# Working through a minibinder for an AsnC family regulator

The target is an AsnC family transcriptional regulator from Actinomycetes.

Target sequence: MTEQDPERPVSTGARPSPLDDIDRRIVDALRADGRLSVRALAEQVHVSRAAVHARVQRLERDGVLLGYQARVDPDRLGLSVSALVHLRIAQQTWKEVRERICAIPEVWHATLVSGEYDLVLLVRTSDAAALRDLVLNRLQAIPSVRATHTILILDEVGDAPAGRTVGTGP

Starting binder sequence: ESARELVEKFRELLKKYQDLLQKYPEAWDYLDKALKAYKKLYKSGSPEDLAEFKKRFEELEKFFKKVENQ

Every structure described here, and every rise, fall or lack of change in binding, is a computational estimate rather than a measurement.

## The binder's helices

Mutant 1. Which label fits D19S, D32E and Y42F together: beneficial, detrimental or neutral?

Result: Detrimental, by prediction. The replacements remove a charge from helix 1, and lengthen an acid and remove a hydroxyl on helix 2. Neither this mutant nor the starting design can be placed reliably on the target, so contacts offer no explanation. The starting design is kept.

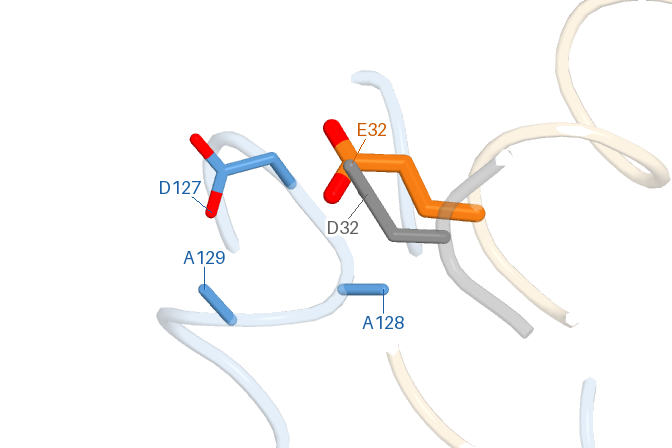
Binder replacement D32E near target D127, A128 and A129, with the old side chain gray, the new one orange and target residues blue. In every panel, a dashed line is a polar contact in that particular model; the text counts only contacts that most of the models share.

Mutant 2. If we make Q22D, Y42R and L50H, do we lose affinity?

Result: No, we gain predicted affinity, and a credible complex appears. On helix 1, D22 hydrogen bonds to target T148 and T150 and to the backbone of H149 and T150. On helix 2, R42 forms a salt bridge with target D155 and hydrogen bonds to the L154 backbone. H50, on helix 3, makes no lasting contact. D22 and R42 plausibly fasten the binder at both ends of one target strand, though neither is tested alone. This becomes the best design so far.

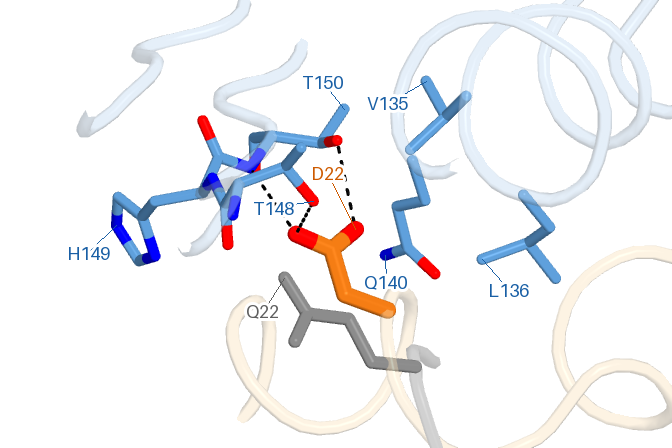
Q22D beside target Q140, T148, H149 and T150.

Mutant 3. Do Q18N, W28Y and K62A leave affinity intact?

Result: Yes, predicted affinity is about the same. Q18 on helix 1 lies against target H149 and I151, whereas N18 hydrogen bonds to H149 and the T150 backbone. On helix 2, Y28 keeps tryptophan's contacts with target L131 and R132 and adds A128. Position 62 on helix 3 stays out of contact. Binder D22 loses several hydrogen bonds, which may offset the gains. These replacements are not carried forward.

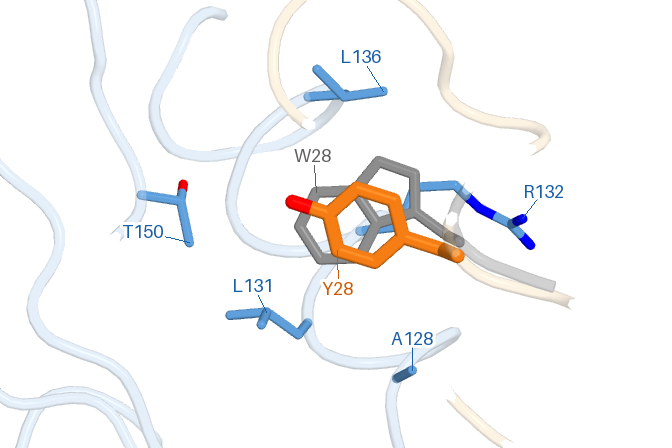
W28Y beside target A128, L131 and R132.

## The target's T150 strand and neighbouring helix

Mutant 4. Is the binder improved by Q18V and W28Q?

Result: It appears not; predicted binding worsens, and the binder has no dependable placement. Glutamine lacks the ring that lies against target L131 and R132, and valine offers no polar group near target H149. Either could be responsible. Mutant 2 stands.

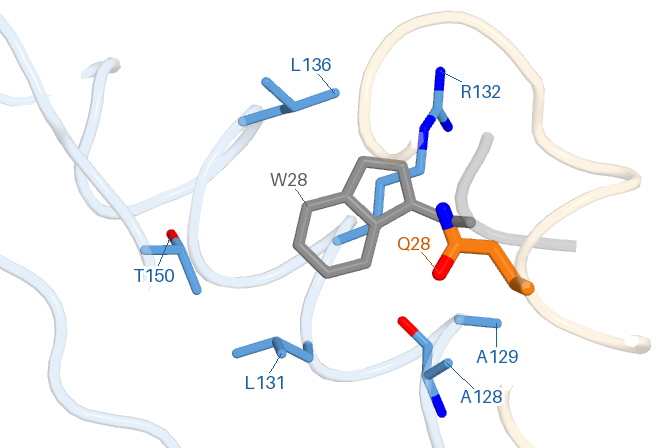
W28Q near target L131, R132 and L136.

Mutant 5. Suppose we can afford only mutants that improve binding. Does D22H with Y38L qualify?

Result: It doesn't; computed binding goes down, and the bound arrangement becomes uncertain. Histidine displaces the carboxylate that bonds to target T148 and T150. On helix 2, Y38 rests on target L154 and hydrogen bonds to its backbone, a bond that leucine's side chain cannot make. The hold on both ends of the strand may suffer.

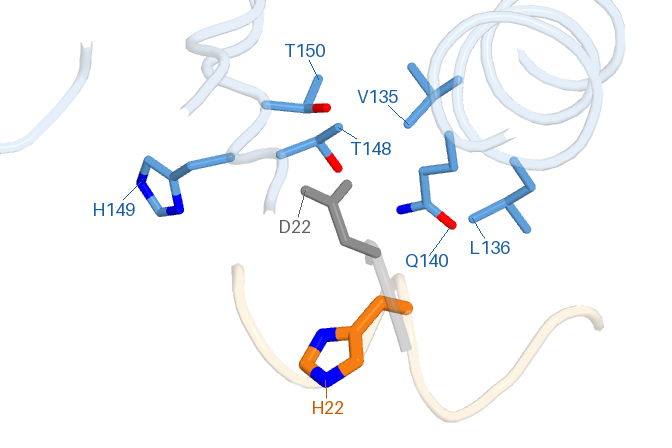
D22H near target T148, H149 and T150.

Mutant 6. What do Q18M, D22V and D32Y do to binding?

Result: They greatly weaken predicted binding, leaving no trustworthy complex. Valine cannot reproduce the side-chain hydrogen bonds of D22, and methionine makes position 18 less polar. Tyrosine adds bulk on helix 2, where D32 meets target A128 and bonds to its backbone. The three effects cannot be separated.

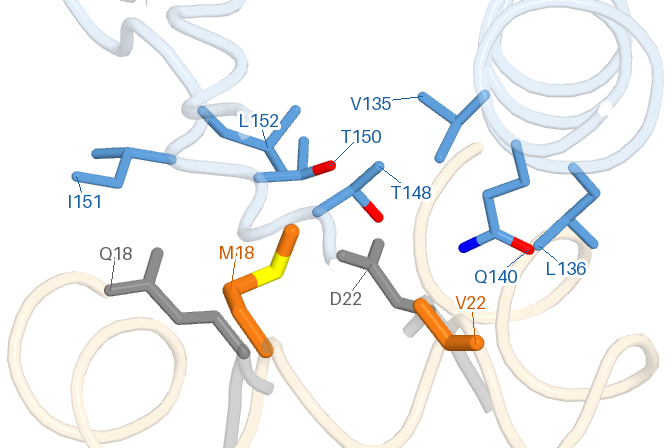
D22V and Q18M near target T148, T150 and I151.

Mutant 7. Is the combination of R4E, Q18N and D22Y beneficial, detrimental or neutral?

Result: Detrimental in the prediction, with the binder's placement unresolved. R4 on helix 1 has no lasting target contact to lose, and Q18N is tolerated in mutant 3. Suspicion therefore falls on D22Y, which puts a large ring where a small acid meets the strand.

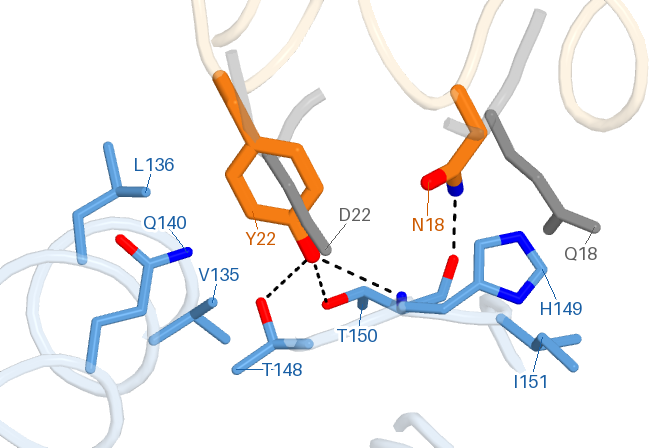
D22Y and Q18N near target T148, H149, T150 and I151.

Mutant 8. If we add E12Q, Y24D and W28Y to mutant 2, do we lose affinity?

Result: No, predicted affinity rises greatly. Position 12 on helix 1 remains out of contact, while D24, in a loop, now grazes target L136. Y28 adds target A128 to its contacts with L131 and R132. Elsewhere, binder L14 reaches target L152, and Q18 bonds to target H149 and the T150 backbone, although D22 and D32 give up backbone bonds to target H149 and A128, respectively. W28Y also occurs in the neutral mutant 3, so its companions appear to matter. This becomes the best design so far.

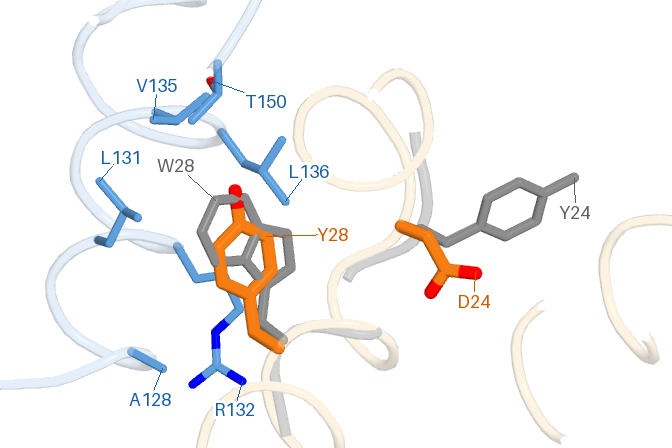
W28Y and Y24D beside target A128, L131, R132 and L136.

## Around target R132 and L152

Mutant 9. Do L21M, D29T and K39R leave affinity intact?

Result: No, predicted affinity drops sharply, and no reliable complex emerges. In the best design so far, L21 on helix 1 fits against target T150 and L152. On helix 2, D29 forms a salt bridge with target R132, while K39 forms one with target D75 and bonds to the S80 backbone. Threonine removes a complementary charge, a plausible cost, but the altered shapes at 21 and 39 may also contribute.

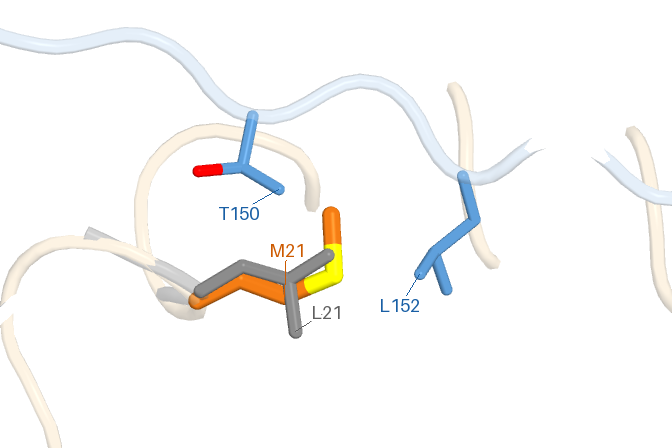
L21M beside target T150 and L152.

Mutant 10. Is the binder improved by Y28W, R42K and H50L?

Result: It appears not; modelled binding becomes much worse. W28 touches the same target residues as tyrosine. K42 keeps the salt bridge to target D155 and the L154 backbone bond, but no longer lies snugly against D155. Position 50 remains out of contact. Binder L21 loses target T150, while L35 gains target L152. The larger ring might disturb nearby packing, but these modest changes do not explain so large a loss.

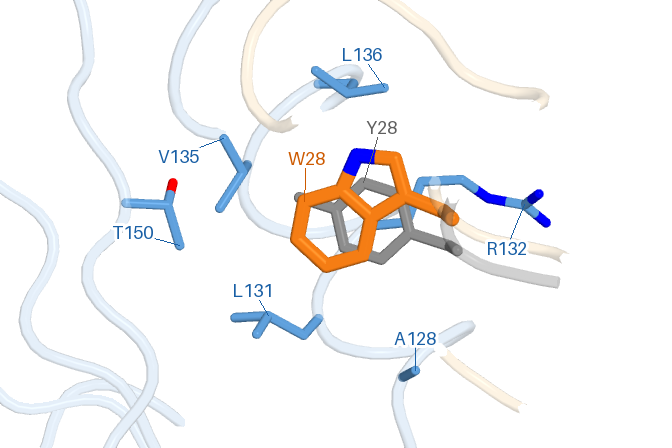
Y28W beside target A128, L131, R132 and T150.

Mutant 11. If only improvements earn a place, does the set L21M, D29N and Y38M qualify?

Result: It doesn't; expected binding falls steeply, and the binder cannot be positioned with confidence. Asparagine cannot form the salt bridge to target R132, and M38 lacks the hydroxyl suited to the target's L154 backbone. As in mutant 9, L21M accompanies the lost charge at 29, so their roles remain entangled.

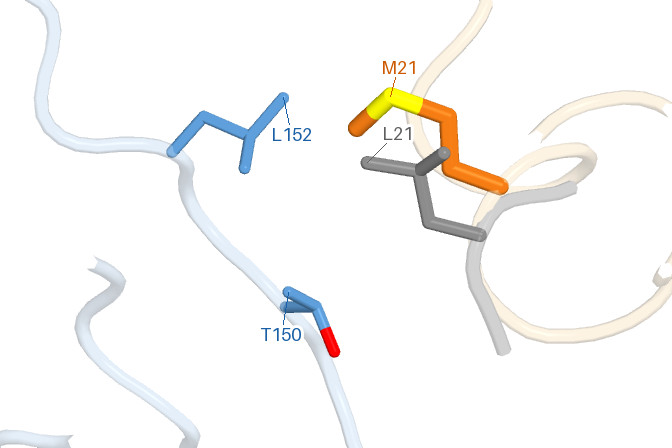
L21M with target T150 and L152.

Mutant 12. What do L14Y and Y28D do to binding?

Result: They weaken predicted binding, and the binder shifts. On helix 1, Y14 keeps leucine's contact with target L152 but loses L154. D28 forms a salt bridge with target R132 and touches A128 and A129, but leaves L131. The binder's backbone gains bonds to target R132, while L21 comes off target T150 and L152. New polar contacts apparently do not repay the lost packing.

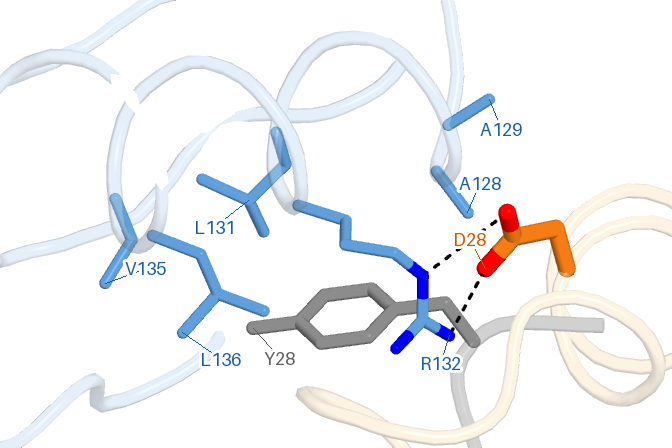
Y28D near target A128, A129, L131 and R132.

## From target H149 to D155

Mutant 13. Which label fits adding Q18S and R42K to mutant 8: beneficial, detrimental or neutral?

Result: Beneficial, as computed. S18 gives up glutamine's hydrogen bonds and only brushes target H149 and T150. K42 retains the salt bridge to target D155 and the L154 backbone bond, with less packing than arginine. The contacts do not explain the gain. It does suggest that R42K is not the main cause of the loss in mutant 10. This becomes the best design so far.

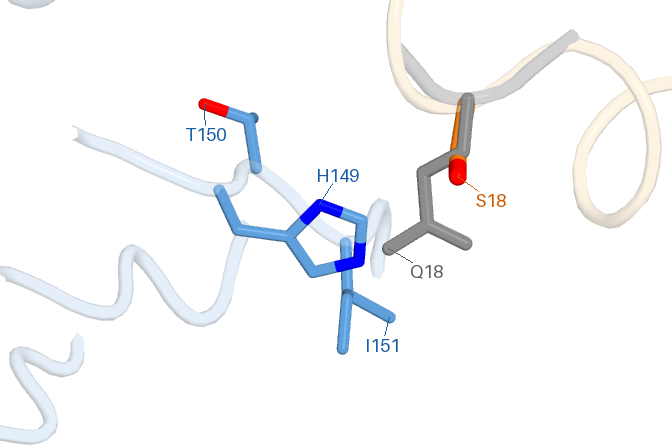
Q18S beside target H149, T150 and I151.

Mutant 14. If we make L14W and K42H, do we lose affinity?

Result: Yes, predicted affinity falls a long way. Like tyrosine before it, W14 touches target L152 but misses L154. H42, shorter than lysine and mostly uncharged, loses both the salt bridge to target D155 and the L154 backbone bond. Target A128 also trades binder Y28 for L31. A loosened grip around target L154 is a likely cause.

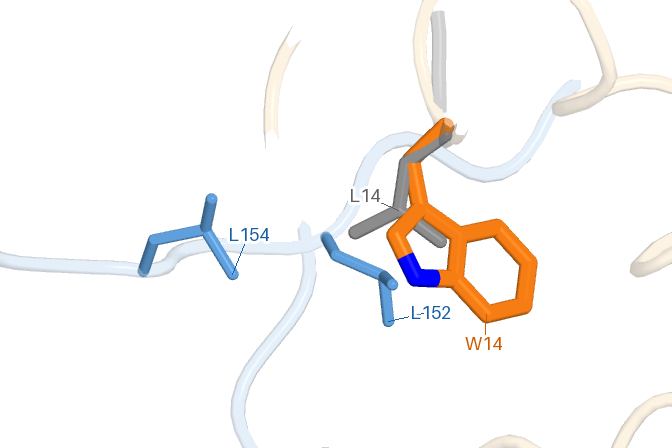
L14W beside target L152 and L154.

Mutant 15. Do L14Y, D22A and L31H leave affinity intact?

Result: No, computed affinity drops heavily, and the bound structure is uncertain. Alanine removes the carboxylate that engages target T148 and T150. Binder L14 and L31, the latter on helix 2, both touch target L152, and more polar rings may suit that hydrophobic side chain poorly.

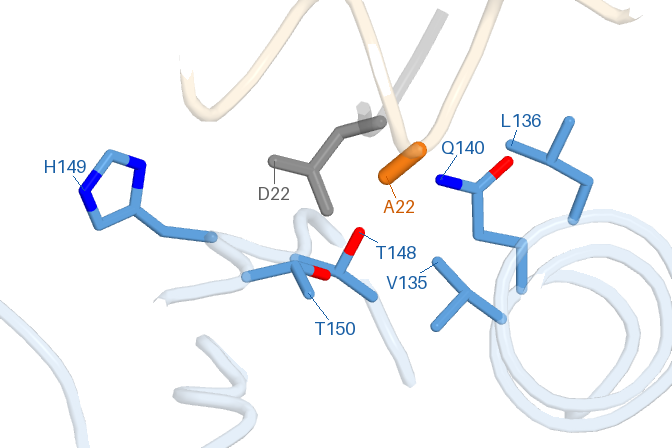
D22A near target Q140, T148 and T150, with the mutant superimposed on the earlier design's pose.

Mutant 16. Is the binder improved by R11W and P25W?

Result: It appears not; predicted binding is far weaker. On helix 1, W11 touches target L154 as arginine does. On helix 2, W25 keeps proline's contacts with target R132 and L136, adds N137, and bonds through its own backbone to R132. However, binder F10 and K42 both lose their hold on target L154. The added bulk may gain contact at one end by unseating the other.

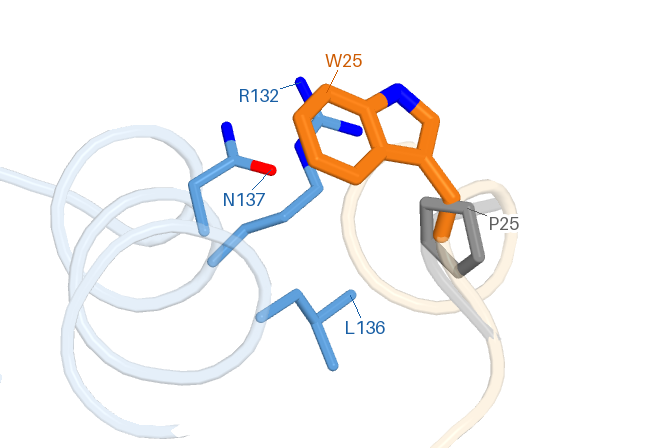
P25W beside target R132, L136 and N137.

Mutant 17. On a budget reserved for stronger binders, does S18H with Y38F qualify?

Result: It doesn't; modelled binding goes down. H18 rests against target H149 and hydrogen bonds to it, where serine hardly makes contact. F38 still touches target L154 but has no hydroxyl to bond to its backbone, and binder F10 loses that residue. The missing hydroxyl is a reasonable suspect, though H18 may share the cost.

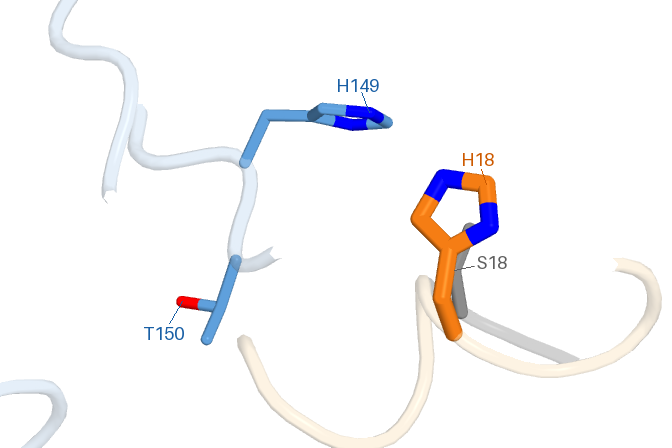
S18H beside target H149 and T150.

Mutant 18. What do F10Y, L21E and Y38F do to binding?

Result: They weaken predicted binding severely. Y10 on helix 1 only skims target L154, and F38 again lacks the backbone bond. E21 leaves target L152, reaches V135, L136 and H149, and hydrogen bonds to T148 and T150. Meanwhile, binder D22 loses target T148 and Q140, suggesting that the adjacent acids compete for one site. New contacts from binder D32 and L35 do not make up the difference.

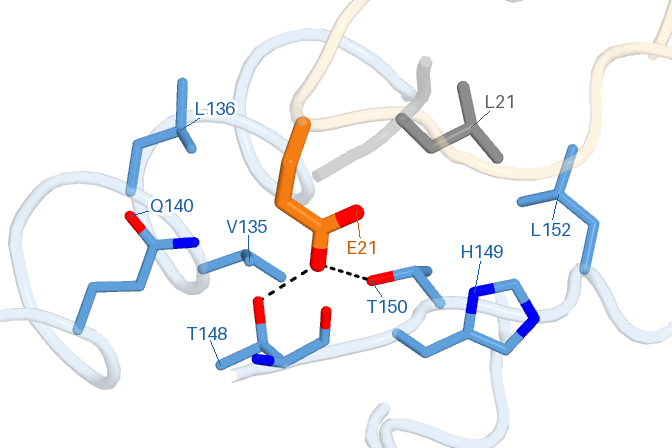
L21E among target V135, L136, T148, T150 and L152.

Mutant 19. Are R4E, D22E and Y38F together beneficial, detrimental or neutral?

Result: Strongly detrimental, by prediction. Position 4 stays out of contact, E22 reproduces aspartate's contacts, and D32 gains a bond to the target's A128 backbone. The only contact lost is the bond from position 38 to the target's L154 backbone. Mutant 17 shares that loss but suffers less, so the longer acid or the charge reversal may add a cost that contacts do not reveal.

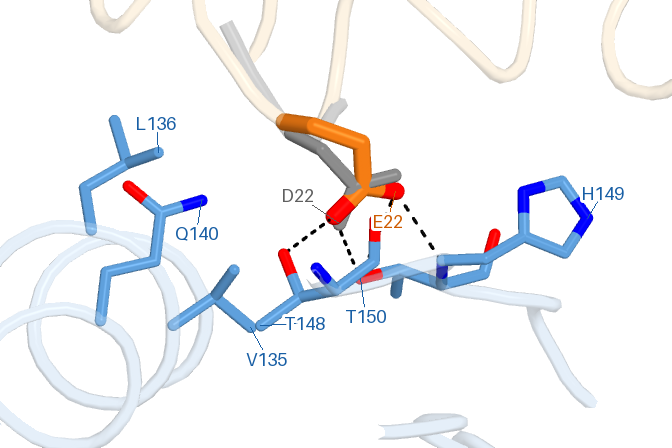
D22E beside target Q140, T148, H149 and T150.

## The whole interface

Mutant 13 is the best design overall, with a confidently modelled interface and far better predicted binding than the start. Relative to the starting design, it carries E12Q, Q18S, Q22D, Y24D, W28Y, Y42K and L50H.

Final binder sequence: ESARELVEKFRQLLKKYSDLLDKDPEAYDYLDKALKAYKKLKKSGSPEDHAEFKKRFEELEKFFKKVENQ

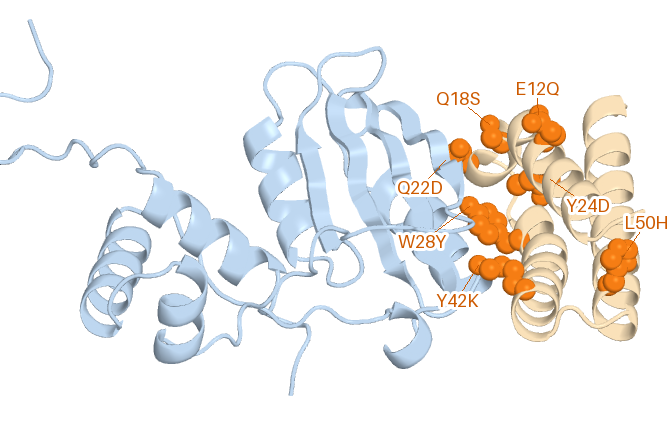
The final complex, with the target pale blue, the binder pale orange and side chains that differ from the start as orange spheres.

Because replacements always come in groups, the preferences at single positions are inferences. The predictions favor polar anchors at both ends of the target's T148–D155 stretch. At one end, binder position 22 suits aspartate, a short acid that bonds to target T148 and T150. At the other, binder Y38 bonds to the target's L154 backbone, and lysine or arginine at 42 pairs with target D155.

Between the anchors, the predictions favor hydrophobic cover for target L152 and L154, supplied by binder F10 and leucines at 14, 21 and 31, with R11 alongside. Binder P25 and Y28 suit the target helix around R132, whose charge D29 complements, while D32 meets target A128. Binder L35 covers target V81, K39 pairs with target D75, and a small serine suffices at 18.

The predictions disfavor mutants that replace binder D22, strip the hydroxyl from 38, or remove the charge at 29 or 42. They also disfavor those with large rings at 14 or 25, or acids at 21 or 28. Extra contacts are best avoided when they come at the expense of the existing anchors and packing.